How can a small helical protein hold on to a surface that mixes charged groups, oily side chains and exposed loop backbone, each needing a different partner? That is the problem at this site on a Nudix hydrolase domain-containing protein from Candidatus Falkowbacteria. All structures and binding outcomes here are computed, not measured.

The target sequence: MKENLTKVAFVYLQKDNKVLLLQEGGQLALGLWCVPGGHVDEGESFEQAAIRETVEESGYQVSLEKIIYQSLISNTEYKGGPRDTKEVELVIFKGVIIGGELKIDDQALDLKWFTKEEATKLPLRWGLLKNLILNN

The starting binder, 84 residues long: MELTPAQEREFVEARRDLPREFRKLKKRSGRALYYELAAENPEVAANPLGPAMEKVRQIGAPIDEVIDREFDRRLAEALARVAQ

Modelled complex:
């Protein structure tokens, strides 16, 4: 059986010079901070997954402006793929809040808006997030 | 593999819904373990990259393995029903 490529979609949300981050509850990324997002399920586009995961994890309904990061990364760097995943196609969208209200799910440890300065000092899930935050 | 349309729908739902369910179960399990151990040792929350948090991850890894075995069992059962 060929090793699976896992597809994941995340959303970068910025409001009043702050970025929305959640603190991960899953074992591989436990305690690390990330943008909302997750797996692209069967039958879903990257866009559909990004929107679905964002409302589930943050309470916010979003529209997507553009892709601000897209790369193939190792599952080791991703910290959360299925056991047999070797590579992860990671897509991060810049999004705009169009509805809803801030509401943490029952999976994350915390959900907060941070200034960019605060965010770049956090223990971030992926090394790429620091540059993403600084450049957007 | 040749499946009827009804079998294909059930197969897709099992391959989408079941993995989604178990991913959430792992996250909830990790969250619960974290709060229990952080209440006992404040170093867990104070330094998520430190050795106290690494011990939490080590305790959680066997729990994830149990969840993975149950996922594998449930997926195999779902696929067996489709193939009949």
């Amino acid at each position: 059986m060929k090793e699976n490529l896992t597809k994941v979609a995340f959303v970068y949300l910025q409001k009043d010079n702050k970025v929305l981050l959640l603190q991960e509850g899953g074992q591989l990324a436990l305690g690390l901070w990330c943008v909302p997002g997750g797996h692209v399920d069967e039958g879903e586009s990257f866009e559909q997954a990004a929107i679905r995961e964002t409302v589930e994890e943050s309470g916010y309904q979003v529209s997507l402006e553009k892709i601000i990061y897209q790369s193939l990364i190792s599952n080791t760097e991703y910290k959360g793929g299925p056991r047999d995943t070797k590579e992860v196609e990671l897509v991060i969208f810049k999004g705009v809040i169009i509805g809803g209200e801030l509401k943490i799910d029952d999976q994350a440890l915390d959900l907060k808006w941070f200034t960019k300065e605060e965010a770049t000092k956090l223990p971030l899930r992926w090394g790429l997030l620091k540059n993403l935050i600084l450049n957007n | 593999m040749e499946l009827t349309p009804a079998q294909e729908r059930e197969f897709v739902e099992a391959r989408r819904d079941l993995p989604r369910e178990f991913r959430k179960l792992k996250k909830r399990s990790g969250r619960a373990l974290y709060y229990e151990l952080a209440a006992e040792n404040p170093e867990v929350a104070a330094n998520p990259l430190g050795p106290a948090m690494e011990k939490v991850r080590q305790i959680g890894a066997p729990i994830d393995e149990v969840i993975d075995r149950e996922f594998d069992r449930r997926l195999a059962e779902a696929l067996a029903r489709v193939a009949q």

Each variant makes replacements in the binder and is compared with the parent, the best design so far.

## Proline at 31

Would you expect Arg31→Pro to help the binder engage the target? No, it should hinder engagement severely. In the parent, this first-helix arginine lies against the target's Gln107 and Leu109 and hydrogen-bonds to the backbone of Ala108. The variant has no reliable bound pose, perhaps because proline lacks that reach and also strains a helix.

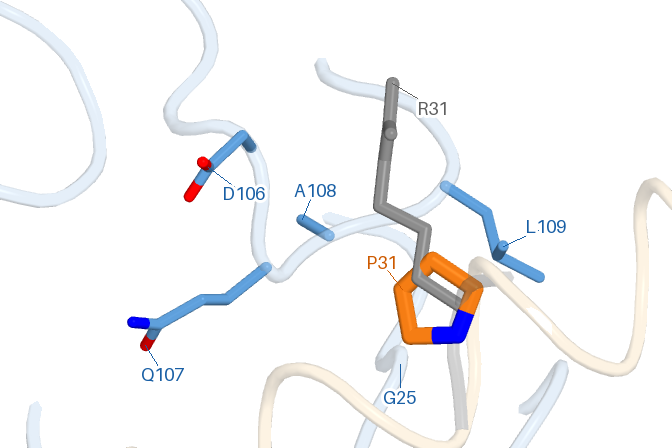
Arg31→Pro near the target's Gln107, Ala108 and Leu109, with the old side chain gray, the new one orange and target residues blue. These views use one predicted model apiece and draw its polar contacts as dashes; the text counts only contacts that most of the models share.

## Arginine at 19

Does Pro19→Arg leave the binder binding better or worse than the parent? Better, by prediction. The first-helix proline has no steady target contact, whereas arginine forms a salt bridge with the target's Glu42, and the binder's Val12 settles against that glutamate too. Either the new charge or a more regular helix could be responsible. Arg19 is carried forward.

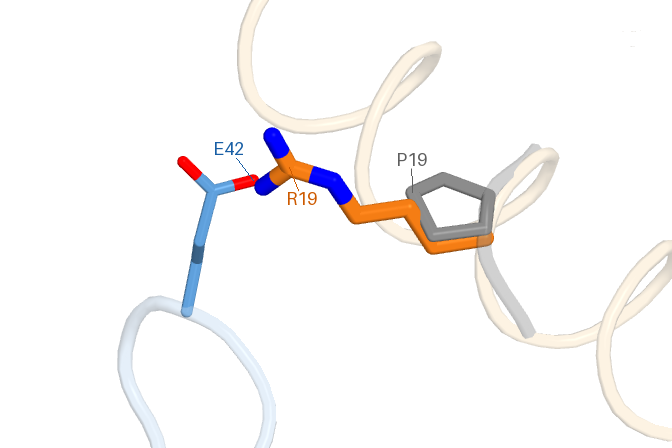
Pro19→Arg beside the target's Glu42.

## Methionine at 16

If the parent acquires Arg16→Met, which way does binding move? Downward, in the model. Both side chains rest on the target's Asp41, but methionine is neutral, and the binder's Arg20 loses a salt bridge to the target's Glu44. Positive charge probably suits this acidic stretch even where it forms no bridge of its own.

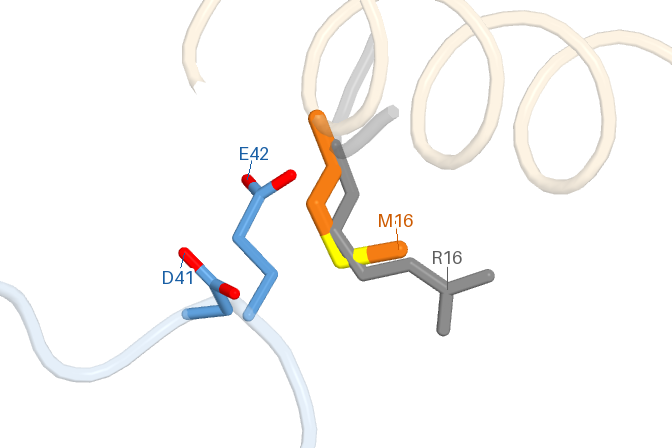
Arg16→Met with the target's Asp41 and Glu42.

## Proline at 53

What does Met53→Pro do to affinity? It is predicted to lower it. Methionine in the third helix covers the target's Leu30, which proline only grazes. The binder's Val56 moves onto that leucine, but its Arg57 loses a hydrogen bond to the leucine's backbone. Lost nonpolar cover and a disturbed helix are both plausible causes.

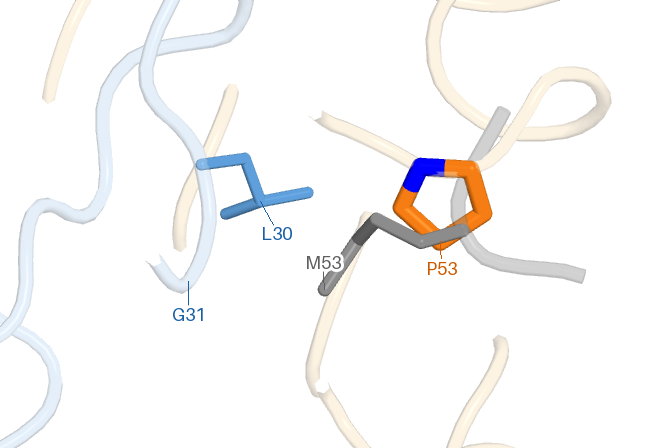
Met53→Pro with the target's Leu30 and Gly31.

## Aspartate at 28

Should Arg28→Asp help engagement? No, it is expected to hinder it greatly. The first-helix arginine lies against the target's Asp106 and forms a salt bridge with it. Aspartate puts negative charge beside negative charge, probably turning attraction into repulsion.

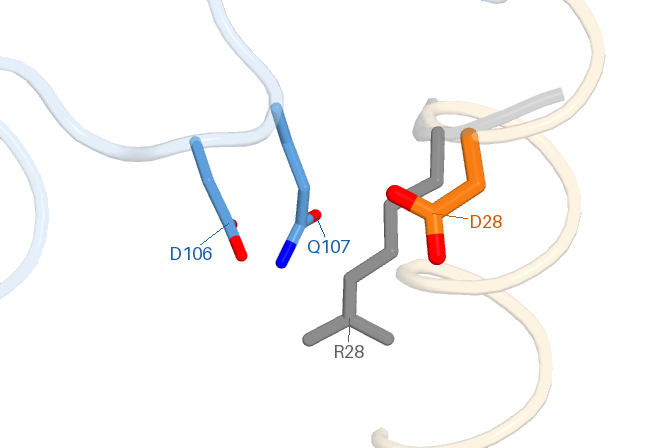
Arg28→Asp with the target's Asp106 and Gln107.

## Positions 28, 56, 58 and 60

Is binding better or worse with Arg28→Ile + Val56→Met + Gln58→Val + Gly60→Ser? Much worse, the model says. Isoleucine touches the target's Gln107 but gives up the Asp106 bridge. In the third helix, Met56 gains packing on the target's Leu30, while positions 58 and 60 contribute little contact before or after. The missing bridge is a likely cause, though no replacement is isolated.

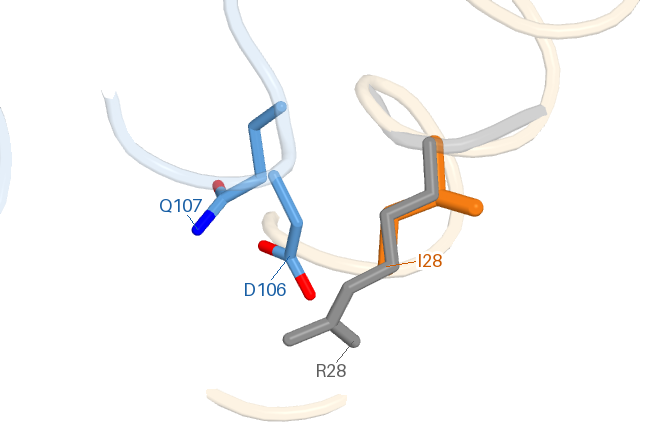
Arg28→Ile with the target's Asp106 and Gln107.

## Positions 20, 23, 30 and 35

Where would Arg20→Glu + Arg23→Ser + Gly30→Lys + Tyr35→Trp take binding? Far downward, by prediction, with no dependable pose. In the parent, both arginines pair with the target's Asp41, and Arg23 also leans on the target's His39. Glutamate might suit the target's nearby Arg52, but it would also face Asp41 and Glu44. Added bulk at binder positions 30 and 35 may contribute too.

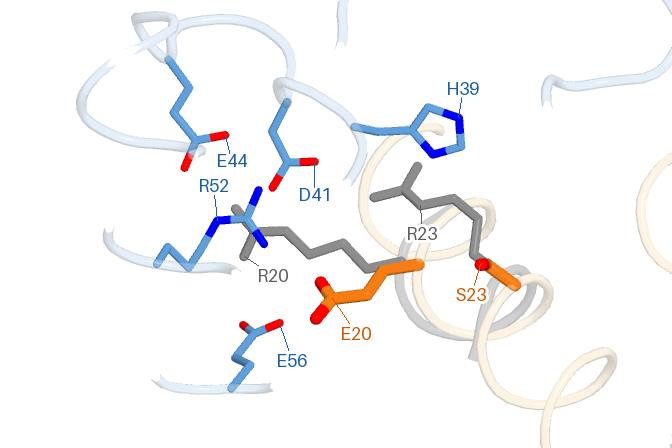
Arg20→Glu and Arg23→Ser among the target's His39, Asp41, Glu44 and Arg52.

## Asparagine at 31

What does Arg31→Asn do to affinity? Predicted affinity falls sharply, and the model finds no convincing pose. Asparagine can donate hydrogen bonds and is less disruptive than proline, so helix strain alone seems an insufficient explanation at this position. Both replacements lack arginine's charge and its reach across the target's Gln107, Ala108 and Leu109.

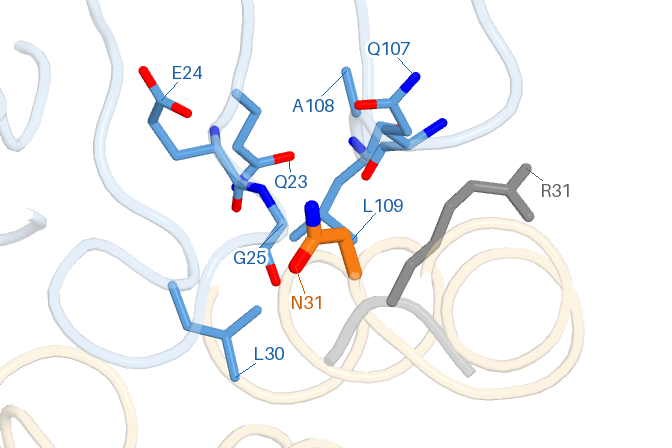
Arg31→Asn, laid onto the parent's pose, near the target's Gln107, Ala108 and Leu109.

## Positions 35 and 62

Would you expect Tyr35→Phe + Pro62→Gly to help? Yes, engagement is predicted to improve. Tyrosine hydrogen-bonds to the backbone of the target's Leu109, whereas phenylalanine packs against that leucine, a natural nonpolar pairing. Position 62 has no steady contact either way, but removing proline may let the third helix settle: the binder's Val56 and Arg57 gain packing on the target's Leu30. The credit cannot be divided, and both replacements are kept.

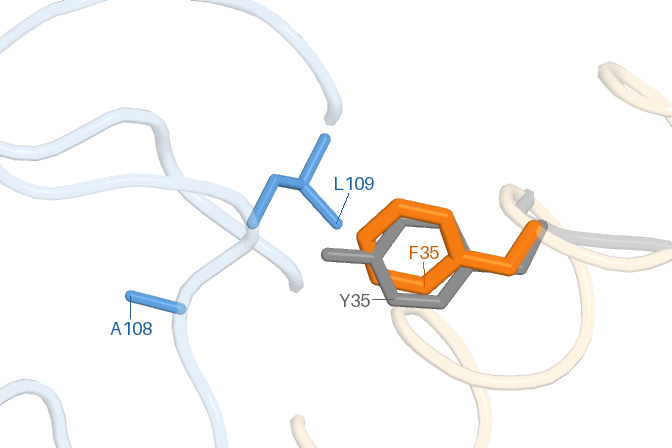
Tyr35→Phe with the target's Ala108 and Leu109.

## Positions 28, 30, 34 and 68

With Arg28→Lys + Gly30→Ile + Tyr34→Asp + Asp68→Trp, does the binder hold the target more or less firmly than the parent does? Far less firmly in the prediction, which yields no trustworthy pose. Aspartate replaces a ring that covers the target's Leu30 and Leu109, tryptophan cannot form a salt bridge with the target's Arg83, and isoleucine may crowd the loop around the target's Gly25. Amid all this, lysine's suitability at 28 remains unknown.

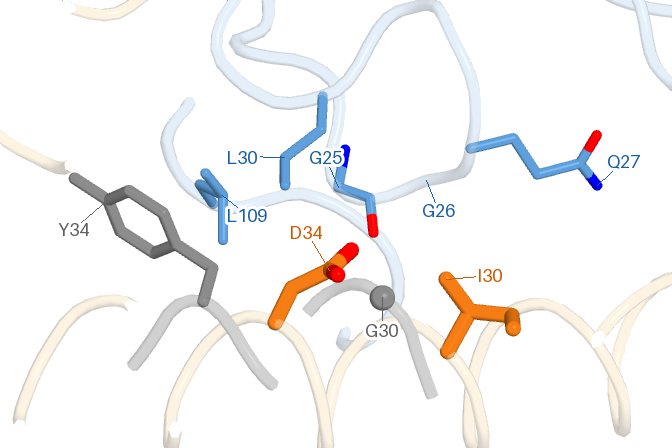
Tyr34→Asp and Gly30→Ile near the target's Gly25, Gln27, Leu30 and Leu109.

## Positions 13, 30, 49 and 64

If the parent takes on Glu13→Ala + Gly30→Asn + Leu49→Thr + Asp64→Asn, which way does binding go? Upward, the model suggests. Gly30 and Asp64 hardly meet the target, but both asparagines hydrogen-bond to its Gln27, with Asn30 reaching the backbone. Small amides seem well matched to this polar loop. Position 13 stays out of contact, and Thr49, in a binder loop, only brushes the target's Pro123, where leucine packed. All four replacements pass into the parent.

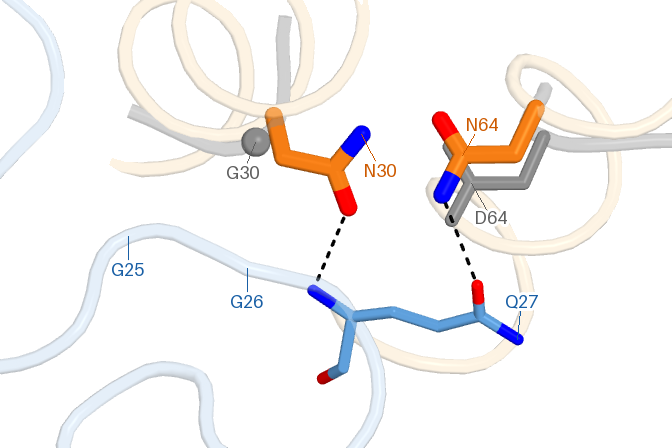
Gly30→Asn and Asp64→Asn beside the target's Gly25, Gly26 and Gln27.

## Positions 12, 15, 23 and 34

How does Val12→Ala + Arg15→Gln + Arg23→Leu + Tyr34→His affect affinity? It lowers the computed affinity. Positions 12 and 15 let go of the target's Glu42, and Leu23 loses the Asp41 bridge and most contact with His39. Histidine still packs on the target's Leu109 and adds Leu30, so weaker pairing with the acidic stretch is the likelier explanation.

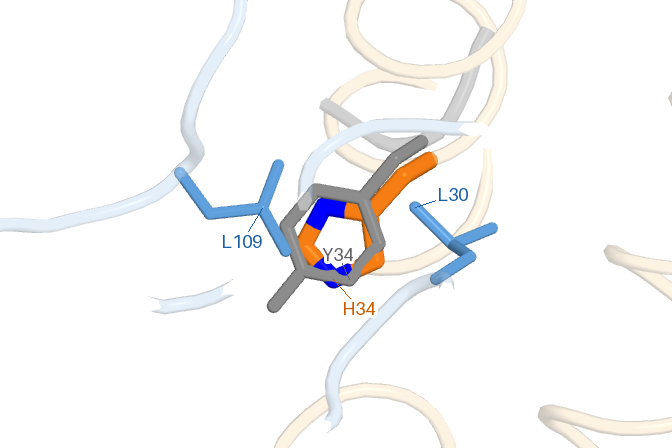
Tyr34→His with the target's Leu30 and Leu109.

## Positions 16, 24, 28 and 61

Should Arg16→Lys + Lys24→Gln + Arg28→Gly + Ala61→Ser help engagement? No, a large loss is predicted. Lys16 retains contact with the target's Asp41 and Ser61 adds a hydrogen bond to its Gln27, but Gln24 and Gly28 give up the bridges to its Glu56 and Asp106. Those missing charges probably matter, and glycine may also loosen the helix.

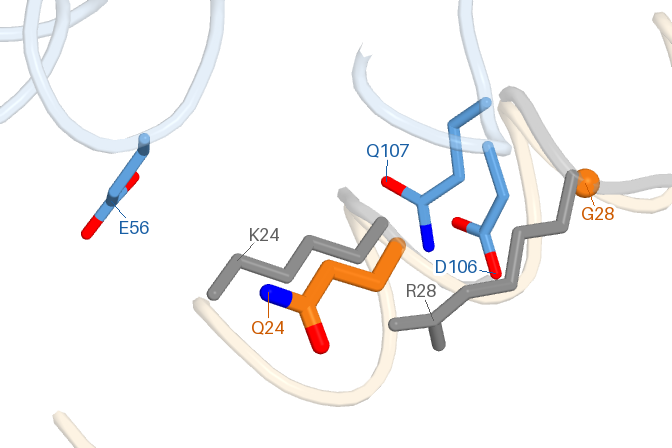
Lys24→Gln and Arg28→Gly with the target's Glu56, Asp106 and Gln107.

## Positions 30 and 64

Is binding better or worse after Asn30→Gly + Asn64→Asp? Worse, as modelled. This undoes half of an earlier set of replacements, supporting the value of the asparagines as a pair. Asp64 still hydrogen-bonds to the target's Gln27, while Gly30 loses the bond to its backbone. That points toward position 30 without isolating it.

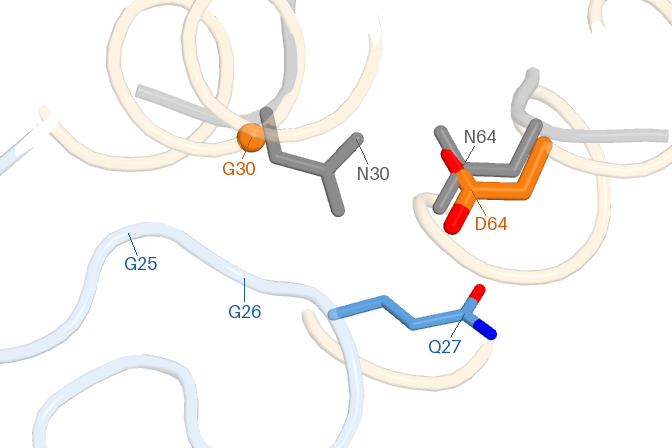
Asn30→Gly and Asn64→Asp beside the target's Gly25, Gly26 and Gln27.

## Positions 16, 34, 68 and 71

Where would Arg16→Thr + Tyr34→Trp + Asp68→Val + Phe71→Val move binding? Steeply downward, by prediction. Tryptophan extends the ring's contact from the target's Leu109 to its Gln23, Leu30 and Gly31. However, Thr16 leaves the target's Asp41, and both third-helix valines lose touch with its Arg83, breaking the bridge from position 68. Broader packing apparently cannot offset these losses, and the larger ring may itself shift the fit.

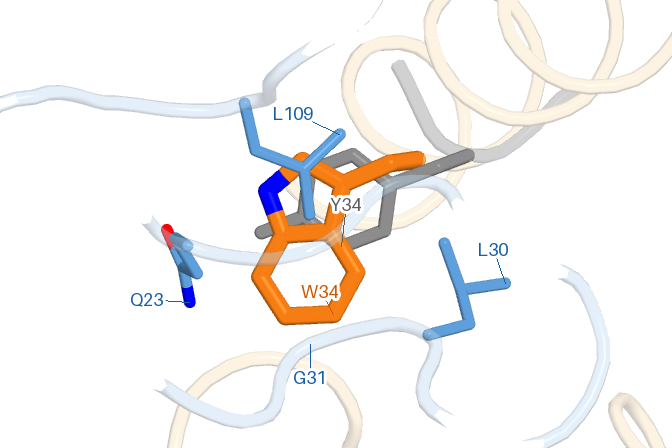
Tyr34→Trp among the target's Gln23, Leu30, Gly31 and Leu109.

## Positions 17, 19, 21 and 50

What does Asp17→Glu + Arg19→Ala + Glu21→Ala + Gly50→Ser do to affinity? It is expected to reduce it. Ala19 drops the bridge to the target's Glu42, and the binder's Arg20 loses its bridge to Glu44 and its packing on Asp41. The other replaced positions have no steady target contact before or after, so any effect of theirs is presumably indirect.

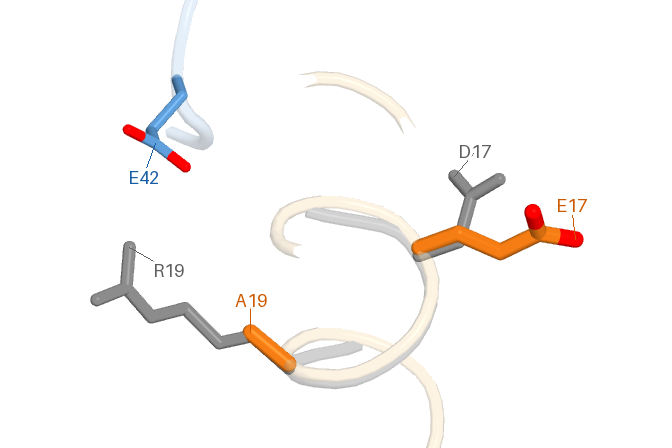
Arg19→Ala and Asp17→Glu, shown with the target's Glu42.

## Alanine at 19

Would you expect Arg19→Ala alone to help? No, predicted engagement is about unchanged, and the parent stays. The Glu42 bridge and the same Arg20 contacts disappear, so those losses alone do not explain the preceding variant's decline. The earlier gain from Pro19→Arg may therefore owe more to removing proline than to adding charge.

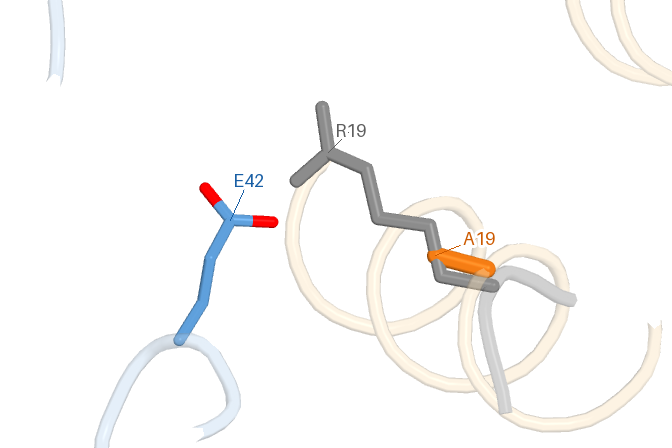
Arg19→Ala beside the target's Glu42.

## What the predictions favor

The best design carries Glu13→Ala + Pro19→Arg + Gly30→Asn + Tyr35→Phe + Leu49→Thr + Pro62→Gly + Asp64→Asn. It is predicted to bind far better than the starting binder, with a confidently modelled interface.

Its sequence: MELTPAQEREFVAARRDLRREFRKLKKRSNRALYFELAAENPEVAANPTGPAMEKVRQIGAGINEVIDREFDRRLAEALARVAQ

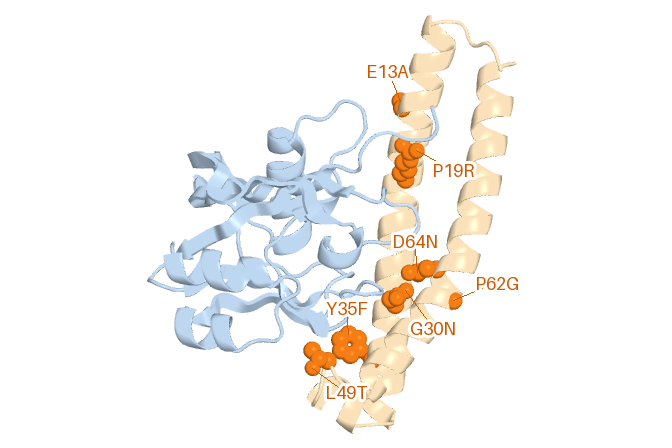
The final complex, with the target pale blue, the binder pale orange and side chains that differ from the start as orange spheres.

The predictions favor long, positive side chains along the binder's first helix. The clearest cases are Arg31 across the target's Gln107 to Leu109, Arg28 against its Asp106 and Arg16 beside its Asp41. Grouped replacements give less direct support to Arg20, Arg23 and Lys24, while position 19 accepts alanine.

The target's Leu30 and Leu109 appear to want nonpolar cover, supplied by the binder's Met53, Val56, Tyr34 and Phe35. Its Gln27 suits small hydrogen-bonding partners such as asparagines at binder positions 30 and 64. Its Arg83 pairs with the binder's Asp68 and Asp72, though neither is tested alone.

The designs to avoid, by these predictions, put negative charge opposite the target's acidic residues, shorten Arg31, place proline in the contacting helices, or give up several salt bridges for extra packing.